# Varying a minibinder against a Pseudomonas DUF1493 protein

An aspartate surrounded by binder arginines marked the site on the target, a DUF1493 family protein from Pseudomonas. Glutamates lay nearby, along with a loop rich in phenylalanine and arginine. The binder was a three-helix design of 75 residues.

Target sequence: MNKESVDYELLNDIVKCIQEVFEFSKDAFETLSLATDINRELGIEGDDANELMPEFFERFSINIDNYDPYRYFVPEGYDFFSFRRSKDRRGKIPITLGMLYMAAREKVWNTQELESVKFSPAPLYNCTSEIPLEDYKNNDK

Starting binder sequence: SSTRPERRARAQLRLELWRLLDESGLSDEQKQRVNARAEERARELGAAAGVPRGSVEWVSLFREEIVRELRIALQ

The two are predicted to dock like this:
Amino acid sequence: MNKESVDYELLNDIVKCIQEVFEFSKDAFETLSLATDINRELGIEGDDANELMPEFFERFSINIDNYDPYRYFVPEGYDFFSFRRSKDRRGKIPITLGMLYMAAREKVWNTQELESVKFSPAPLYNCTSEIPLEDYKNNDK
Amino acid sequence: SSTRPERRARAQLRLELWRLLDESGLSDEQKQRVNARAEERARELGAAAGVPRGSVEWVSLFREEIVRELRIALQ
Repeated sequence: MNKESVDYELLNDIVKCIQEVFEFSKDAFETLSLATDINRELGIEGDDANELMPEFFERFSINIDNYDPYRYFVPEGYDFFSFRRSKDRRGKIPITLGMLYMAAREKVWNTQELESVKFSPAPLYNCTSEIPLEDYKNNDK
Repeated sequence: SSTRPERRARAQLRLELWRLLDESGLSDEQKQRVNARAEERARELGAAAGVPRGSVEWVSLFREEIVRELRIALQ
């Protein structure tokens, strides 16, 4: 596949957008990667997700015709937490910083394409080399 | 809408709750039952106390009910 590197100008704008809604802990920021699941790892859910995601889509002018929040977030007022802890939630897809990055770059939330990518787990802000978009090294094993 | 500190507080509570469930050793089916019973209890308690669903206070109630249901399930 394509060995594309991260565009840090775009990435930083996305991270800043998230930070306007949510303050990262120091530990979360230091381990932040394209593979970071903003729901499971940052705790963004329900009404908080409903505040973040529209702001993100508007700021980056993203077509959302195919975006379904219920694939990624538990709806406000229902089983707030059960869905994230069950293996039977295979229909609950991780929503990662890498997916946000690709959607912002492509200006469209292409669900099938975004969900097919195995994003790099490399720390974005504590690394001396360019970070690949995809996790090619783990795919060789 | 919520303030930034309130959103951070809810996220922190969710992460702590999800960690409790993961560390519990329960099966997925048991976790679902614990969550469902705790959510129903939190809804009832929140309504009685005038605590809005989705507020930081509501998420805190829900976490307490998860702890209660975990104790029962682990006996």

Every structure, gain and loss described here was a computational estimate, and none was measured. Each mutant was built on and compared with the template, meaning the best design up to that point.

## 1. Glycine in place of Leu21

The binder's Leu21, in helix 1, had no lasting contact with the target. Introducing glycine gave a predicted decline in binding, and the starting design remained the template. The mutant could not be placed reliably on the target. Glycine may have loosened the helix with nothing gained in return.

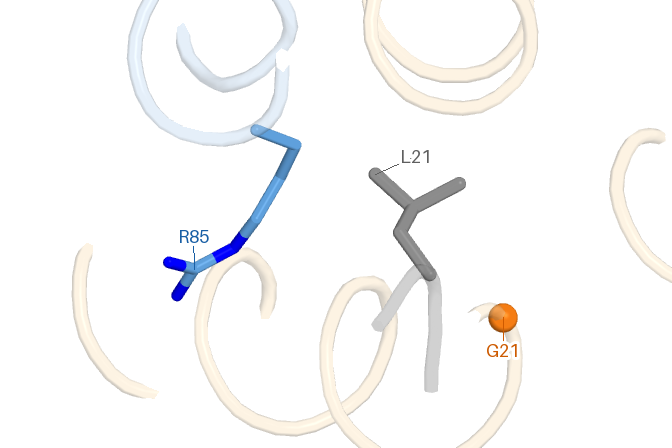
Glycine (orange) in place of Leu21 (gray), overlaid on the earlier pose, with target Arg85 (blue). Here and below, any dashes link polar atoms that lie close in one sampled model; the text goes by what most predictions agree on, which may be fewer bonds.

## 2. Arginine in place of Asp22, proline in place of Arg53

Binder Asp22, in helix 1, formed a salt bridge with target Arg40, while the binder's loop residue Arg53 grazed target Tyr78. Binding was expected to be weaker than the template's. No dependable pose emerged. Charge reversal opposite target Arg40 was a plausible cause, though proline could also have strained the loop.

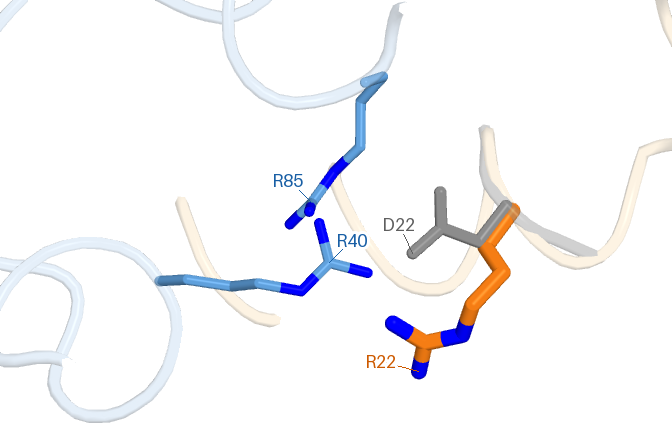
Arginine in place of Asp22, overlaid on the earlier pose, with target Arg40 and Arg85.

## 3. Threonine in place of Arg4, glutamate in place of Asp28

Binder Arg4, early in helix 1, hydrogen-bonded to the backbone of target Gln19 and lay against target Val21. Binder Asp28, in helix 2, touched target Ser86. Once both were replaced, the modelled grip was looser than the template's. The binding arrangement was uncertain, but threonine was probably too short to reach as arginine had.

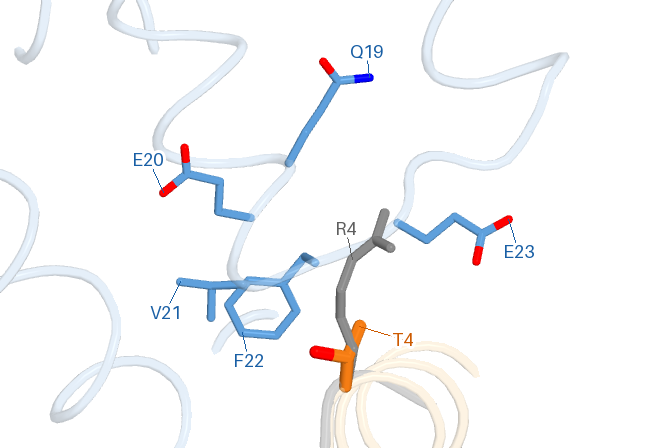
Threonine in place of Arg4, overlaid on the earlier pose, with target Gln19 through Glu23.

## 4. Lysine in place of both Arg4 and Leu21

Binder Arg4 engaged target Gln19 and Val21, whereas binder Leu21 had no regular partner. Predicted affinity fell relative to the template, and the mutant's position was unresolved. Lysine retains arginine's charge without its branched hydrogen-bonding group, which may have mattered, but either replacement could have been responsible.

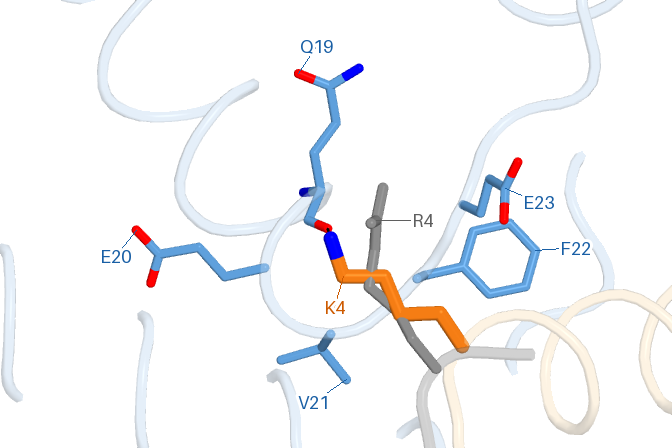
Lysine in place of Arg4, with target Gln19 through Glu23.

## 5. Leucine in place of Arg7, threonine in place of Ala36

Binder Arg7, in helix 1, bonded to the target's Val21 backbone, rested against its Val21, Phe22 and Asp48, and formed a salt bridge with its Glu51. Binder Ala36, in helix 2, made no consistent contact. Introducing the pair brought a computed decline in binding. There was no trustworthy pose, but leucine's inability to make arginine's polar contacts seemed the likelier cause.

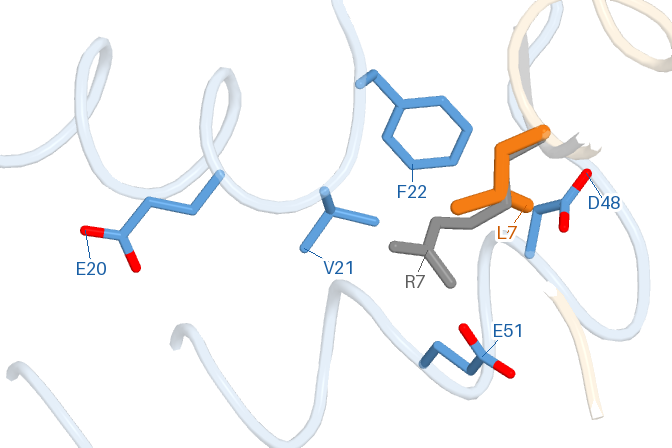
Leucine in place of Arg7, overlaid on the earlier pose, with target Val21, Phe22, Asp48 and Glu51.

## 6. Tryptophan in place of Lys31, methionine in place of Phe62

Binder Lys31, in helix 2, brushed target Arg85, and binder Phe62, in helix 3, lay against target Phe80 and Phe81. Binding was expected to be stronger than the template's, and this mutant became the new template.

Binder Trp31 rested against target Phe83 and Arg85, while binder Met62 only skimmed target Phe81 and Phe83. An indole ring suits both aromatic and cationic neighbours, so tryptophan offered a plausible explanation, although neither replacement was tested alone.

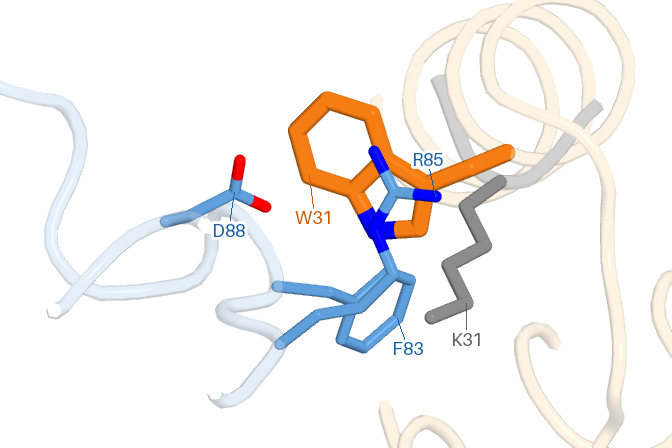
Tryptophan in place of Lys31, with the old binder overlaid on the new pose beside target Phe83, Arg85 and Asp88.

## 7. Threonine in place of Arg8, glycine in place of Leu21

In helix 1, binder Arg8 lay against target Glu23 and formed a salt bridge with it, and binder Leu21 now touched target Phe83. Once both were replaced, the binder was predicted to grip more tightly, and both replacements were carried forward.

Binder Thr8 stayed against target Glu23 and hydrogen-bonded to its backbone, while binder Gly21 grazed target Arg85. Binder Trp18 gained a bond to the target's Arg84 backbone, and binder Leu13 and Asp22 met target Phe83 and Arg85, respectively. Binder Arg7 lost its salt bridge to target Glu51, and binder Arg4 its contact with target Glu20. Since glycine alone had fared worse in the starting design, either its effect depended on its surroundings or threonine outweighed its cost.

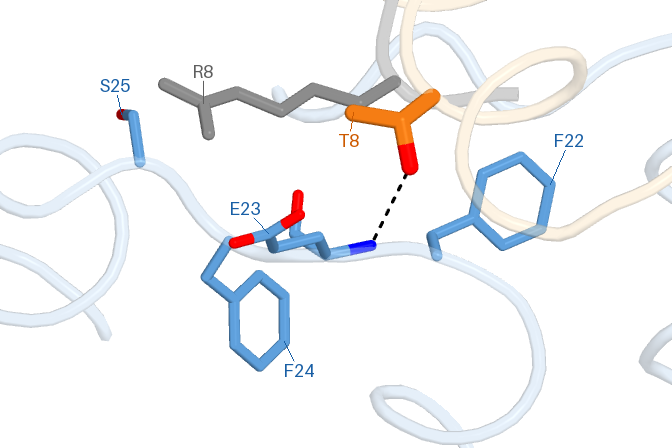
Threonine in place of Arg8, with target Phe22 through Ser25.

## 8. Tyrosine in place of Leu17, phenylalanine in place of Asp28

Binder Leu17, in helix 1, touched target Phe83. Binder Asp28 now formed a salt bridge with target Arg85, close to the like charge of target Asp88. Introducing the aromatic pair gave a predicted decline in binding.

Binder Tyr17 met target Phe81 instead, binder Phe28 met target Phe83 and Asp88, and binder Leu13 lost target Phe83. The new packing apparently did not repay the lost salt bridge and nonpolar contacts.

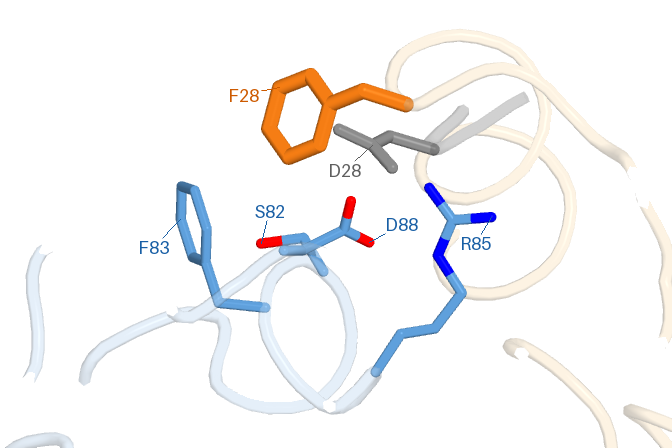
Phenylalanine in place of Asp28, with target Phe83, Arg85 and Asp88.

## 9. Histidine in place of Ala11

Binder Ala11, in helix 1, sat against target Phe22 and Gly43. With histidine there, binding was expected to be far weaker than the template's. No credible pose remained. The helix probably approached the target too closely here to leave room for a ring.

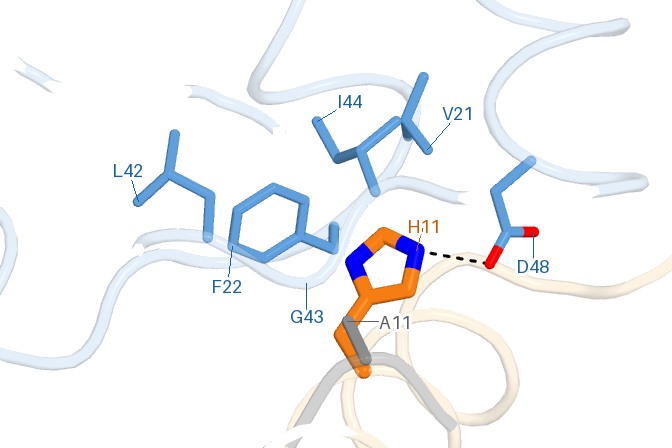
Histidine in place of Ala11, with target Phe22, Leu42, Gly43 and Asp48.

## 10. Valine in place of Arg53

The binder's loop residue Arg53 now lay against target Asp79 and formed a salt bridge with it. Once valine was in place, the modelled grip tightened, and this mutant became the template.

Binder Val53 made only glancing contact with target Phe80. Binder Asp22 lost its packing against target Arg85 and Ser86 and its bond to the latter's backbone, and binder Glu39 came near the like charge of target Asp79. These contacts did not explain the gain.

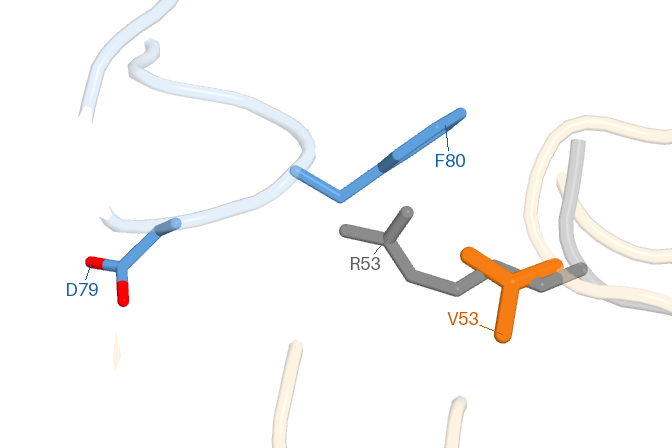
Valine in place of Arg53, with target Asp79 and Phe80.

## 11. Leucine in place of Arg10, histidine in place of Arg14

Both helix 1 arginines formed salt bridges with target Asp48. Binder Arg10 also touched target Phe80 and Phe81, while binder Arg14 bonded to the target's Gly43 backbone and touched its Glu45. Predicted affinity fell sharply, and the mutant had no well-defined placement. Stripping positive charge from around target Asp48 was the likely cause, though each arginine's share was unknown.

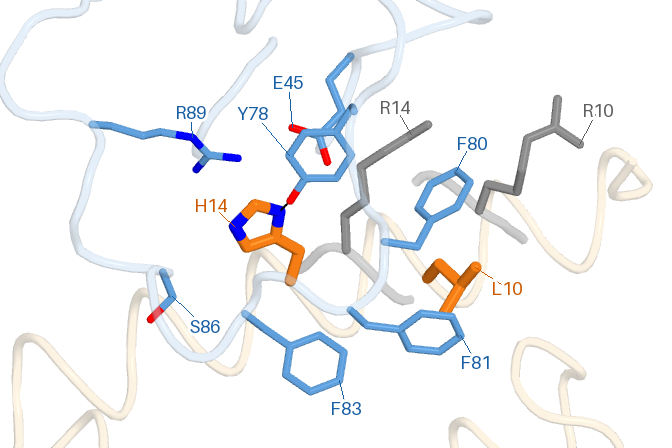
Leucine in place of Arg10 and histidine in place of Arg14, with target Glu45, Phe80, Phe81 and Phe83.

## 12. Isoleucine in place of Leu13, threonine in place of Ser27

Binder Leu13, in helix 1, had no persistent contact in this template, and the backbone of binder Ser27, in a loop, bonded to target Arg85. Introducing the pair produced a computed decline in binding.

Binder Ile13 grazed target Phe83, which binder Val59 and Ile66 now also touched. Binder Thr27 only brushed target Arg85, and binder Trp58 lost target Phe81. Losing the backbone bond and aromatic contact may have outweighed the additions.

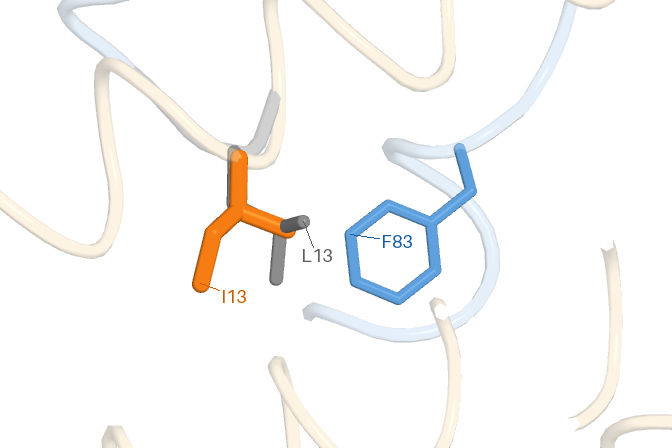
Isoleucine in place of Leu13, with target Phe83.

## 13. Arginine in place of Ala11

Binder Ala11 still nestled against target Phe22 and Gly43. For the arginine mutant, binding was expected to be much weaker than the template's. Its pose could not be established. As with histidine, bulk seemed to be the problem, even with a charge suited to this acidic region.

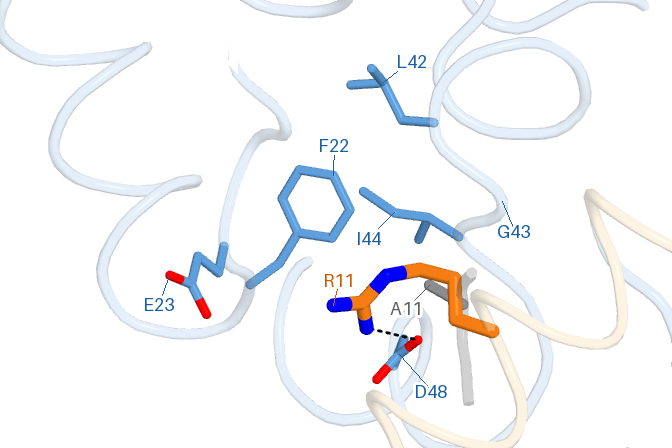
Arginine in place of Ala11, with target Phe22, Glu23, Gly43 and Asp48.

## 14. Leucine in place of Arg4

Binder Arg4 bonded to the target's Gln19 backbone and now lay along its Phe22 and Glu23. Once leucine was in place, the predicted grip was looser than the template's.

Binder Leu4 touched target Val21 and Phe22 without a hydrogen bond, and binder Trp18 lost contact with target Asn39. Nonpolar packing apparently could not stand in for arginine's charged, hydrogen-bonding tip.

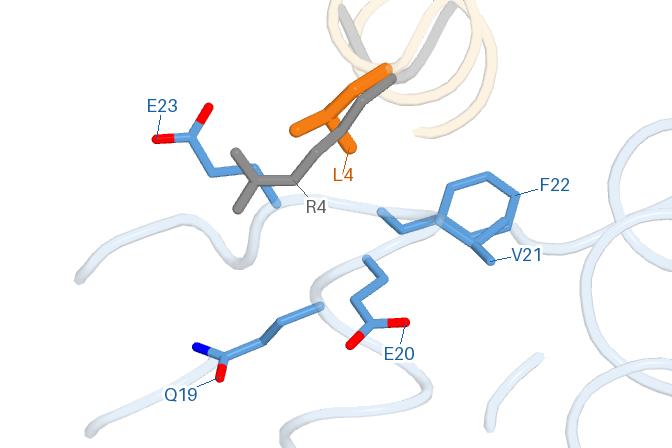
Leucine in place of Arg4, with target Gln19 through Glu23.

## 15. Valine in place of Thr8, alanine in place of Arg14

Binder Thr8 bonded to the backbone of target Glu23, and binder Arg14 engaged target Gly43, Glu45 and Asp48. Computed affinity fell steeply, leaving no reliable pose. Both replacements removed hydrogen-bonding groups. Together with mutant 11, this suggested that binder Arg14 mattered, although it was never replaced alone.

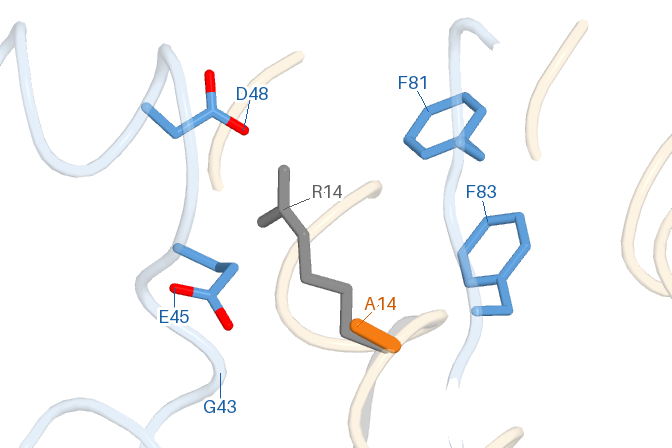
Alanine in place of Arg14, overlaid on the earlier pose, with target Gly43, Glu45 and Asp48.

## 16. Tyrosine in place of Arg4, tryptophan in place of Met62

Binder Arg4 held the backbone of target Gln19, and binder Met62 rested on target Phe83. Introducing both rings gave a large predicted decline in binding.

Binder Tyr4 spread across target Glu20 through Glu23 but lacked the backbone bond, and binder Trp62 shifted to target Phe81 and Ser82. The missing arginine, the added bulk in helix 3, or both could have been responsible.

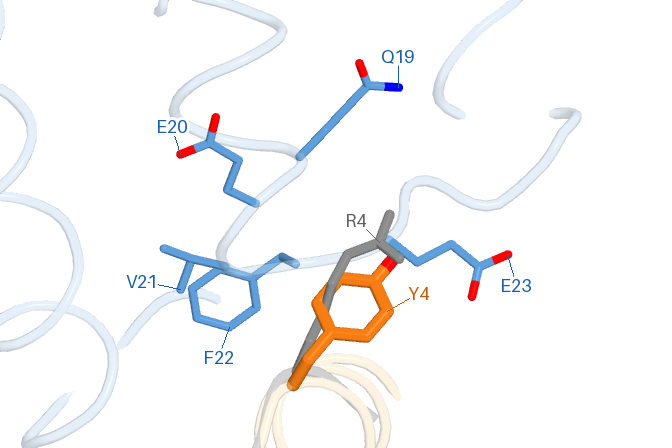
Tyrosine in place of Arg4, with target Gln19 through Glu23.

## 17. Asparagine in place of Arg4, aspartate in place of Leu26

Binder Arg4 contacted target Gln19, Phe22 and Glu23, and the backbone of binder Leu26, in a loop, bonded to target Arg85. Binding was expected to be far weaker than the template's.

Binder Asn4 bonded to the backbones of target Gln19 and Glu20, binder Asp26 kept the loop's bond, and binder Trp31 gained contact with target Arg84. The contacts therefore explained little. Arginine's charge or leucine's support of the fold may have been missed.

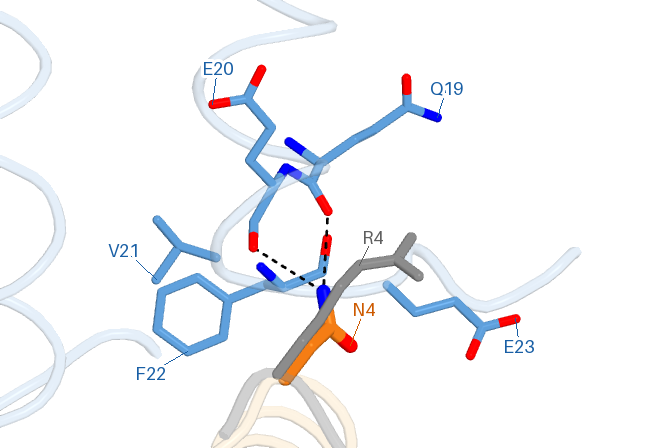
Asparagine in place of Arg4, with target Gln19 through Glu23.

## 18. Glutamate in place of Asp22, arginine in place of Asp28

Binder Asp22 hydrogen-bonded to target Ser86, and binder Asp28 paired with target Arg85 near target Asp88. Once both were replaced, the modelled grip was looser than the template's.

Binder Glu22 kept the bond to target Ser86 and added one to its backbone. Binder Arg28 formed a salt bridge with target Asp88 but sat near target Arg90. The reversal exchanged both an attraction and a repulsion, perhaps on poorer terms, though the longer glutamate could also have carried a cost.

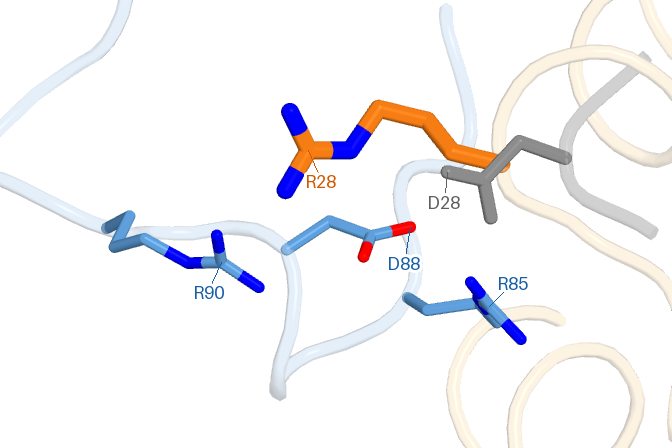
Arginine in place of Asp28, with target Arg85, Asp88 and Arg90.

## The final design and the target's preferences

Mutant 10 was the best overall, with a confidently modelled interface and far better predicted binding than the start. It carried threonine in place of Arg8, glycine in place of Leu21, tryptophan in place of Lys31, valine in place of Arg53 and methionine in place of Phe62.

Final binder sequence: SSTRPERTARAQLRLELWRLGDESGLSDEQWQRVNARAEERARELGAAAGVPVGSVEWVSLMREEIVRELRIALQ

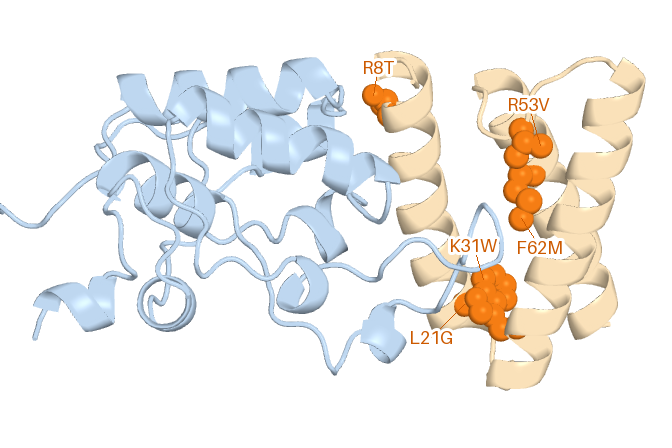
The final complex, with the target pale blue, the binder pale orange and side chains that differ from the start as orange spheres.

The predictions favored an interface carried mainly by helix 1, with arginines facing the target's acidic side chains and exposed backbone. Binder Arg4 reached target Gln19, and binder Arg7, Arg10 and Arg14 gathered around target Asp48. Among them, small binder Ala11 fitted against target Phe22 and Gly43, with binder Thr8 bonding to target Glu23 nearby.

At the target's phenylalanine-rich loop, the favored design offered nonpolar side chains from binder Leu17, Trp31, Trp58 and Met62. It held target Arg85 with binder Trp18 and Trp31, an acidic Asp28, and backbone bonds from binder Gly21, Leu26 and Ser27.

The clearest things to avoid in these predictions were bulk at binder position 11 and loss of arginine at position 4. Paired replacements also argued, less directly, against removing the binder's arginines around target Asp48 or its aspartate beside target Arg85.